# Substitutions in a minibinder against a Planctomycetales UPF0102 protein

The surface covered by this binder had two parts: a largely hydrophobic stretch near the target's N-terminus, and an arginine-rich patch spanning a helix and a strand. The target was the UPF0102 protein SAMN05421753_105275 from Planctomycetales, or possibly one domain of it.

Target sequence: MAVFRVGWLRRLFGDRGERAAARYLRRQGYRILARQARSRSGEIDLIALDQGTIVFVEVKTRTSHVKGHPAEAVDAAKQRQMTRAALAWLKRRKLLNHRGRFDIVAITWHPGSPPVIEHFKDAFQGTGQGQMYS

Starting minibinder, 94 residues: YREELMRALLYLKEFLDDKDNYQPEYVGNFDRAFRRLRSGLRGIGDEKSRRIIELIEEVLELIRDYQERGSMSVGTLFERIKERVERMIRVLEE

The two are predicted to dock like this:
Amino acid sequence: MAVFRVGWLRRLFGDRGERAAARYLRRQGYRILARQARSRSGEIDLIALDQGTIVFVEVKTRTSHVKGHPAEAVDAAKQRQMTRAALAWLKRRKLLNHRGRFDIVAITWHPGSPPVIEHFKDAFQGTGQGQMYS
Amino acid sequence: YREELMRALLYLKEFLDDKDNYQPEYVGNFDRAFRRLRSGLRGIGDEKSRRIIELIEEVLELIRDYQERGSMSVGTLFERIKERVERMIRVLEE
């Protein structure tokens, strides 16, 4: 009875890091427009609205004390995938005339403590297809 | 089925143990989750599966009442869902 395997539940509810990022962004005054936004070009973890700017968010998580910055750069392939997915999302909703930006929300989990959240606004510019329209 | 169902129920309980997750956007996810679990259980036919289906039906009714009538806060809804999940777990543990 494969229907009881927990993996589909995890996909349905999103992971803990994505939920923590969404809560953080709401507390900063953002409105969440979409979660796990899929297209043929890939998936964007969160899409939010920040004072008229549409924000495409990559959530990064860690569970250990590691030297180095938890929001290590999103690699070029991921940047291209997110750029294509963001443009597709905007085009489908006729929002190509709106300002867009890409943020990273990095979450570090500590046993017995609240997570540490770091928000990197405008973490990269759209690549592979030119800049996002604004 | 019991081990796999237990893991699924424990995942749902863990989600419900965090009250920051008591957000209206998750109500539909619980509806979809319990409809799928119910479908899988209907093929089994033993006493425990039937008792768990009854508890699932209670959850689906709570969700319908919340969505159609605004009969309770989202917080109250999730507490009542959590109570049923805990009872489902106890049925499997008997």

Every structure and binding effect described here was predicted by computation, and none was measured.

Initially, the binder's first two helices met the target's hydrophobic F4, V6, W8, L9, L12 and F13, while binder D20 and E25 paired with arginines. Each step tested a substitution in the baseline, meaning the best design up to that point.

## Step 1: E25D

E25D, in the binder's second helix, left predicted binding about the same. Glutamate had formed salt bridges with target R26 and R35, whereas the shorter aspartate kept only the bridge to R35 and rested against that residue. The pairing with R26 therefore seemed dispensable. The baseline retained E25.

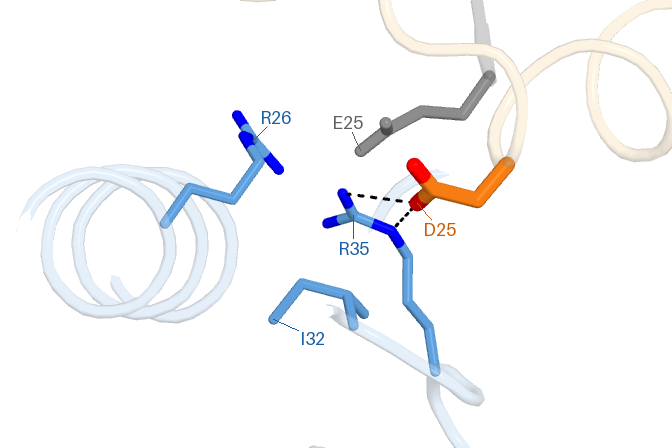
E25D beside target R26, I32 and R35, with the old side chain gray, the new one orange and target residues blue. Only one of the repeated predictions is pictured each time, with dashes for its possible hydrogen bonds; the discussion ignores those that don't recur across predictions.

## Step 2: A33I

With A33I, also in the second helix, predicted binding was weaker. Alanine had fitted against target W8 and F13. The variant could not be placed reliably, so its contacts were unknown, but a branched side chain may have been too bulky beside those rings. Alanine stayed.

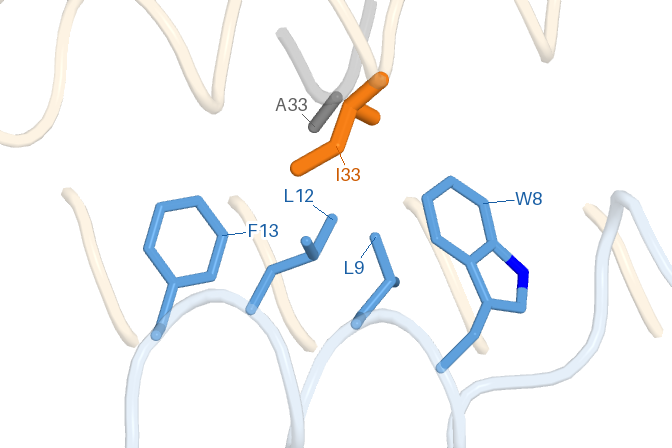
A33I with target W8, L9, L12 and F13.

## Step 3: N29E

The second-helix substitution N29E made little difference to predicted binding. Asparagine had donated a hydrogen bond to the backbone of target L12. Glutamate, which lacks that donor, instead formed a salt bridge with target R35 while still touching L12 and F13. The exchange may have balanced out, and it was not kept.

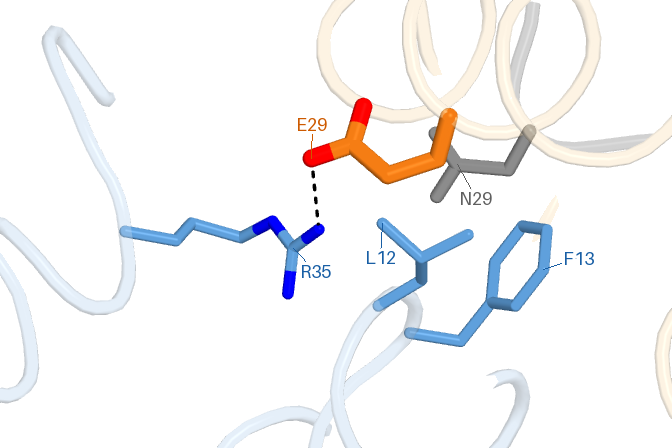
N29E near target L12, F13 and R35.

## Step 4: A8W

After A8W in the first helix, predicted binding was essentially unchanged. Alanine had only grazed the target, while tryptophan lay against target F4, R5, V6, W8 and L9 and hydrogen-bonded to the R5 backbone. However, binder L5 lost target F4, and binder A33 and L37 lost target W8. The large ring apparently gained contacts at its neighbours' expense, and A8 remained.

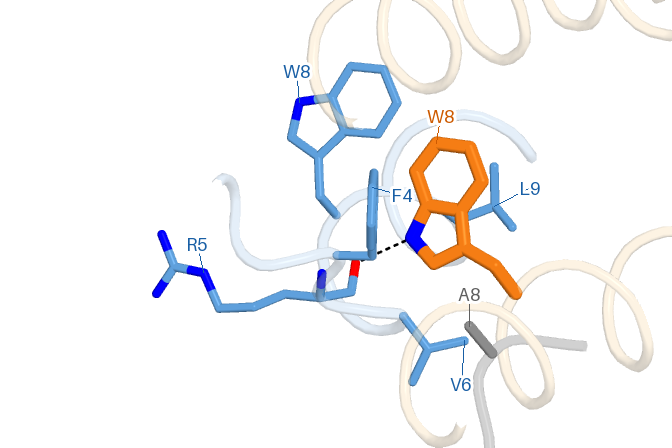
A8W among target F4, R5, V6, W8 and L9.

## Step 5: E4N

E4N, in the first helix, had no clear effect on predicted binding. Both side chains leaned on target F4, suggesting that this contact did not need a negative charge. The baseline stood.

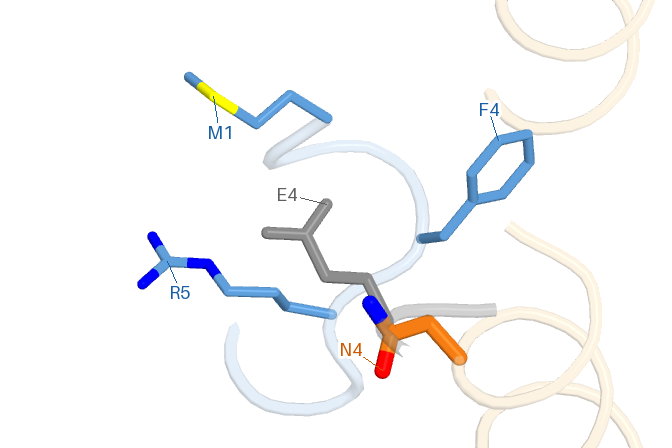
E4N alongside target M1, F4 and R5.

## Step 6: R36T

R36T shortened a second-helix side chain, and predicted binding held steady. Threonine preserved arginine's contacts with target V3 and W8, and binder N29 gained a hydrogen bond to target R35. Arginine's length and charge seemed unnecessary here, though the substitution was not adopted.

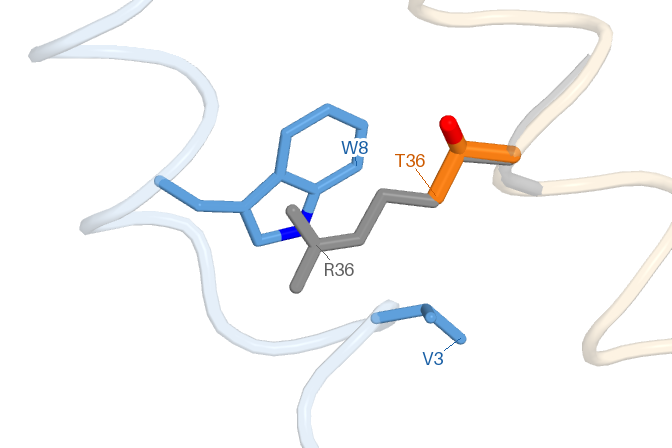
R36T with target V3 and W8, the old binder superimposed on the new pose.

## Step 7: Y11E

Y11E, in the first helix, made predicted binding weaker. Tyrosine had spread across target V6, L9, R10 and F13, and the variant yielded no dependable model of the complex. Replacing a broad ring with a charge probably suited this mostly nonpolar patch poorly, even with R10 nearby. Y11 was retained.

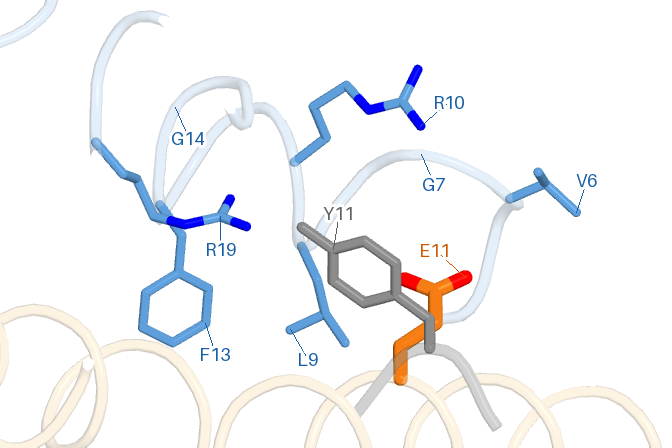
Y11E facing target V6, L9, R10 and F13.

## Step 8: E4M

With E4M, predicted binding was comparable to the baseline's. Methionine touched target F4, as glutamate and asparagine had, so a more hydrophobic side chain offered no evident advantage. Glutamate stayed in place.

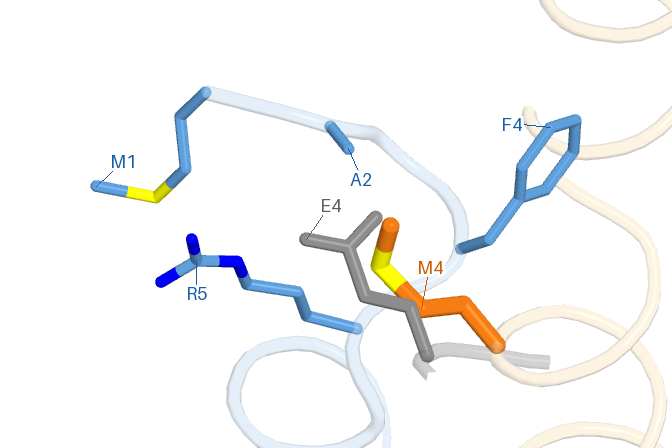
E4M near target M1, A2, F4 and R5.

## Step 9: D20E

D20E, in the loop between the first two helices, left predicted binding neither stronger nor weaker. The longer glutamate preserved aspartate's salt bridge to target R23 and also reached R27. Surface ion pairs compete with water and restrict flexible side chains, which may explain why the addition brought no benefit. D20 remained.

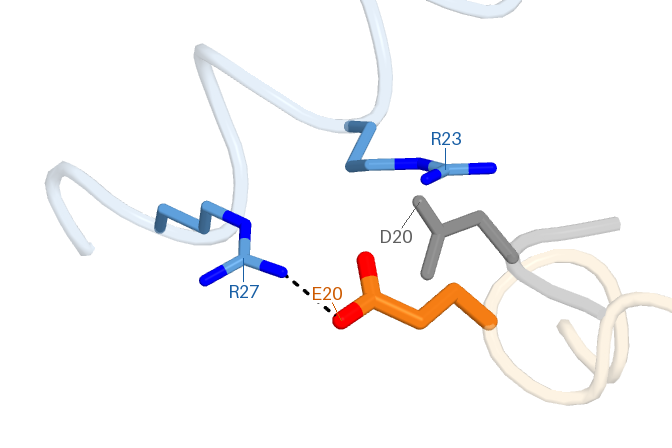
D20E opposite target R23 and R27.

## Step 10: E25Y

With E25Y, predicted binding was much stronger. In place of glutamate's salt bridges, tyrosine lay against target R26, I32 and R35 and hydrogen-bonded to R26. Binder D20 gained a salt bridge to target R26, while binder N29 moved its hydrogen bond from the target's L12 backbone to R35.

Arginine offers a hydrocarbon stem and a flat charged group, both of which can accommodate an aromatic ring. Covering these surfaces and the nonpolar I32 was probably worth more than the charge pairing offered by either acidic residue. This design became the baseline.

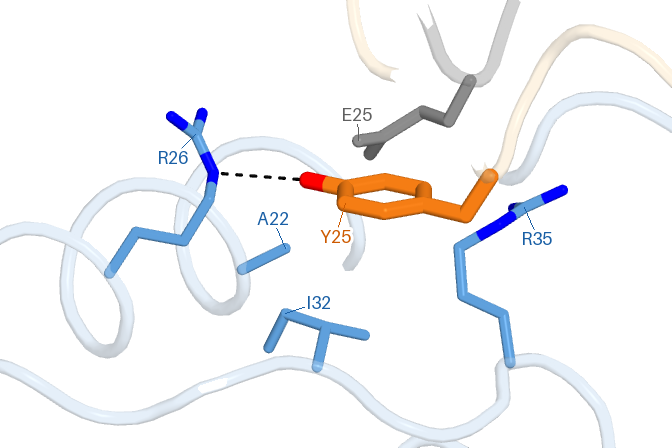
E25Y among target A22, R26, I32 and R35.

## Step 11: Y1Q

Y1Q, at the binder's N-terminus, gave stronger predicted binding. Tyrosine had rested on target M1 and F4, whereas glutamine only brushed F4, and binder I44 also lost touch with M1. These reduced contacts did not explain the gain. Y1Q joined E25Y in the baseline.

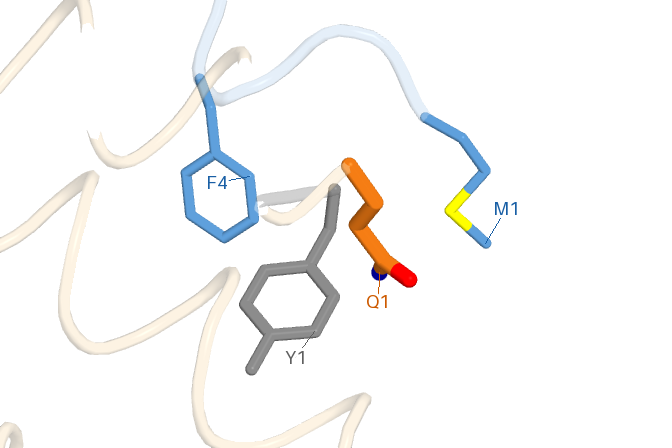
Y1Q next to target M1 and F4.

## Step 12: L37Q

L37Q, in the second helix, scarcely altered predicted binding. Leucine had touched target F4 and W8, but glutamine reached only F4. Binder A33 also lost target W8, and binder I44 lost target F4. This region apparently tolerated some loss of hydrophobic contact, but the baseline kept leucine.

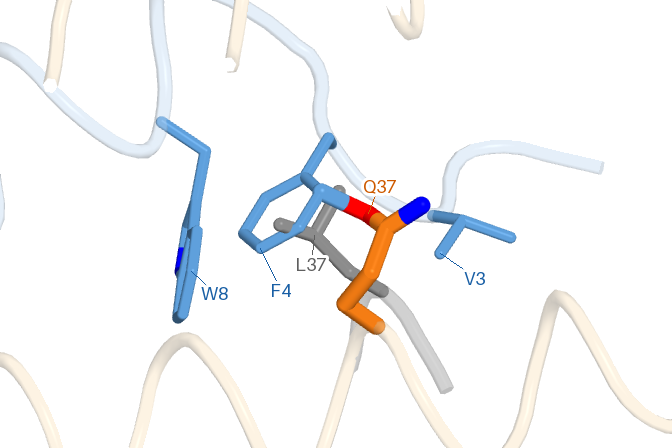
L37Q beside target V3, F4 and W8.

## Step 13: I44M

Further along that helix, I44M produced similar predicted binding. Branched isoleucine and flexible methionine both met target F4, suggesting that either nonpolar shape would serve. I44 stayed.

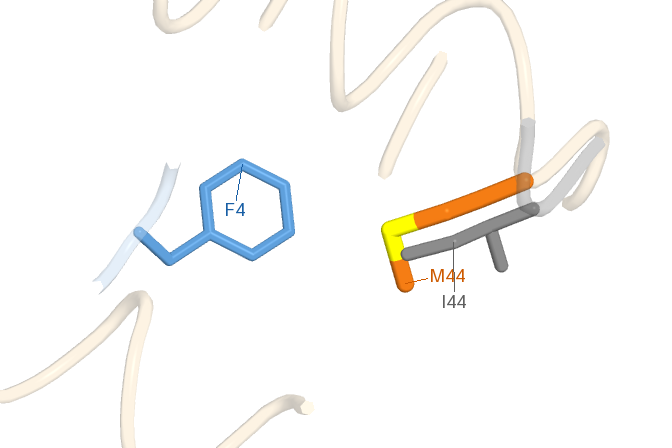
I44M with target F4.

## Step 14: Y25E

Y25E restored the original residue, and predicted binding became much weaker. Glutamate formed a salt bridge with target R26 and still touched I32, but lacked tyrosine's contact with R35. Binder D20 lost its bridge to target R26, while binder N29 regained its bond to the target's L12 backbone. The reversal supported the ring's importance, now in a design carrying Q1, and Y25 was retained.

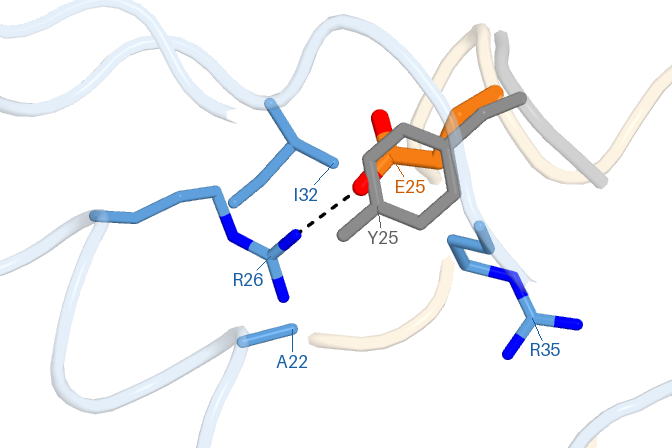
Y25E facing target A22, R26, I32 and R35.

## Step 15: E4Y

Under E4Y, predicted binding stayed roughly level. Glutamate touched target F4 and R5 in this baseline, and tyrosine did likewise while adding a hydrogen bond to R5. Since amide, sulfur-containing and aromatic replacements had all behaved alike, the position appeared permissive. E4 was left in place.

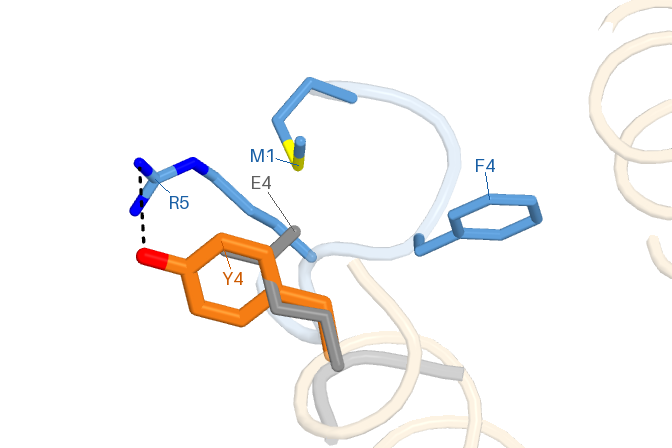
E4Y alongside target M1, F4 and R5.

## Step 16: N29S

N29S led to stronger predicted binding. Like the baseline's asparagine, serine touched target L12 and F13 and hydrogen-bonded to R35, but it also bonded to the L12 backbone. Binder Y26 gained contact with target R19.

The compact hydroxyl, able to donate and accept hydrogen bonds, may have fitted this junction better than asparagine or glutamate. Bonding alone was probably not the whole reason, since N29 had added a bond to R35 in step 6 without benefit. N29S entered the baseline.

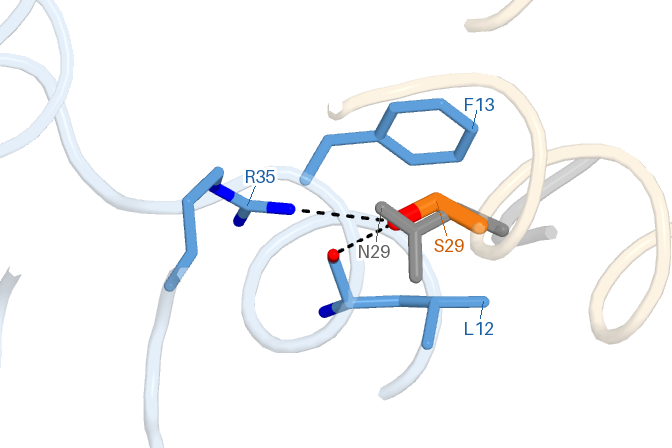
N29S near target L12, F13 and R35.

## Step 17: G40I

G40I, in the second helix, brought no appreciable shift in predicted binding. Glycine had lain just within reach of target V3 and F4, and isoleucine merely skimmed W8. Binder A33 lost target W8, while binder L41 and I44 lost target F4. The contacts did not explain why these losses were tolerated. Glycine remained.

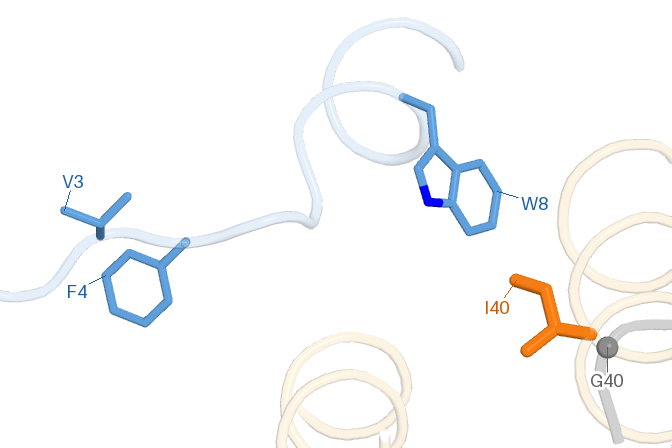
G40I with target V3, F4 and W8.

## Step 18: D20F

The loop substitution D20F resulted in weaker predicted binding. Aspartate had formed salt bridges with target R23 and R26. Phenylalanine lay against both, and its backbone hydrogen-bonded to R26, but the charge pairing was gone. Because glutamate had been tolerated earlier, negative charge seemed to be what mattered here. D20 was kept.

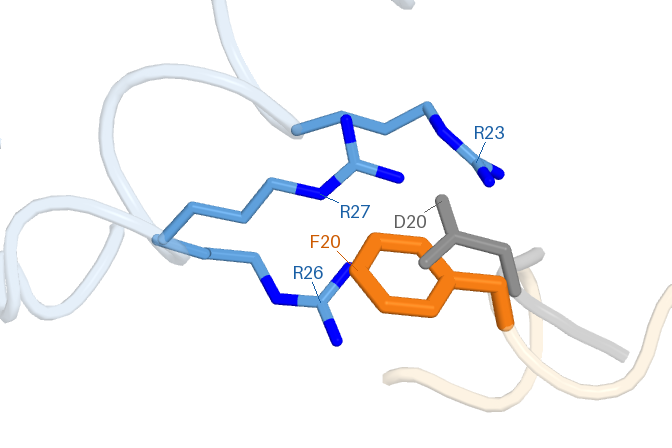
D20F opposite target R23, R26 and R27.

## The resulting design: Y1Q + E25Y + N29S

The best design carried Y1Q + E25Y + N29S. Its predicted binding was much stronger than that of the starting design, and its interface was modelled with confidence.

Final sequence: QREELMRALLYLKEFLDDKDNYQPYYVGSFDRAFRRLRSGLRGIGDEKSRRIIELIEEVLELIRDYQERGSMSVGTLFERIKERVERMIRVLEE

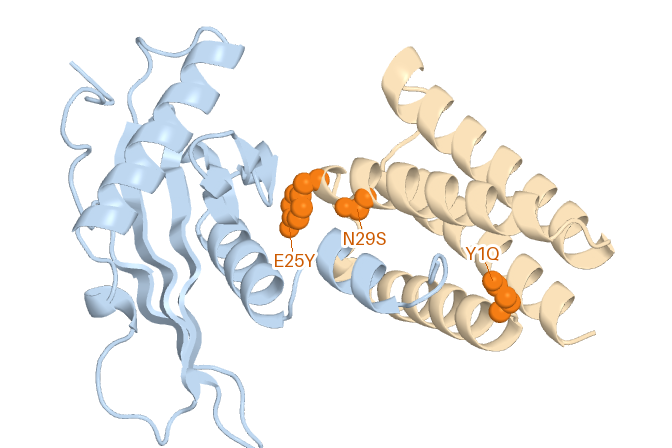
The whole final complex, with the target pale blue, the binder pale orange and the side chains from Y1Q + E25Y + N29S as orange spheres.

## What this target wanted from a binder

At the arginine-rich patch, the predictions favored different chemistry at neighbouring sites. Binder position 25 gave the largest gain, with a tyrosine against target R26, I32 and R35, while position 20 preferred an acid facing target R23 and R26. At position 29 they favored a small serine linking the target's L12 backbone to R35.

On the hydrophobic stretch, the predictions favored keeping the aromatic binder Y11 over target V6, L9 and F13, and the small binder A33 beside target W8. Glutamine was preferred to tyrosine at position 1, for unclear reasons. Binder positions 4, 8, 36, 37, 40 and 44 tolerated the substitutions tried but gained nothing, even when new contacts appeared.

The changes to avoid, according to these models, were an acid at binder position 11 or 25, branched bulk at 33, and an aromatic ring in place of the charge at 20.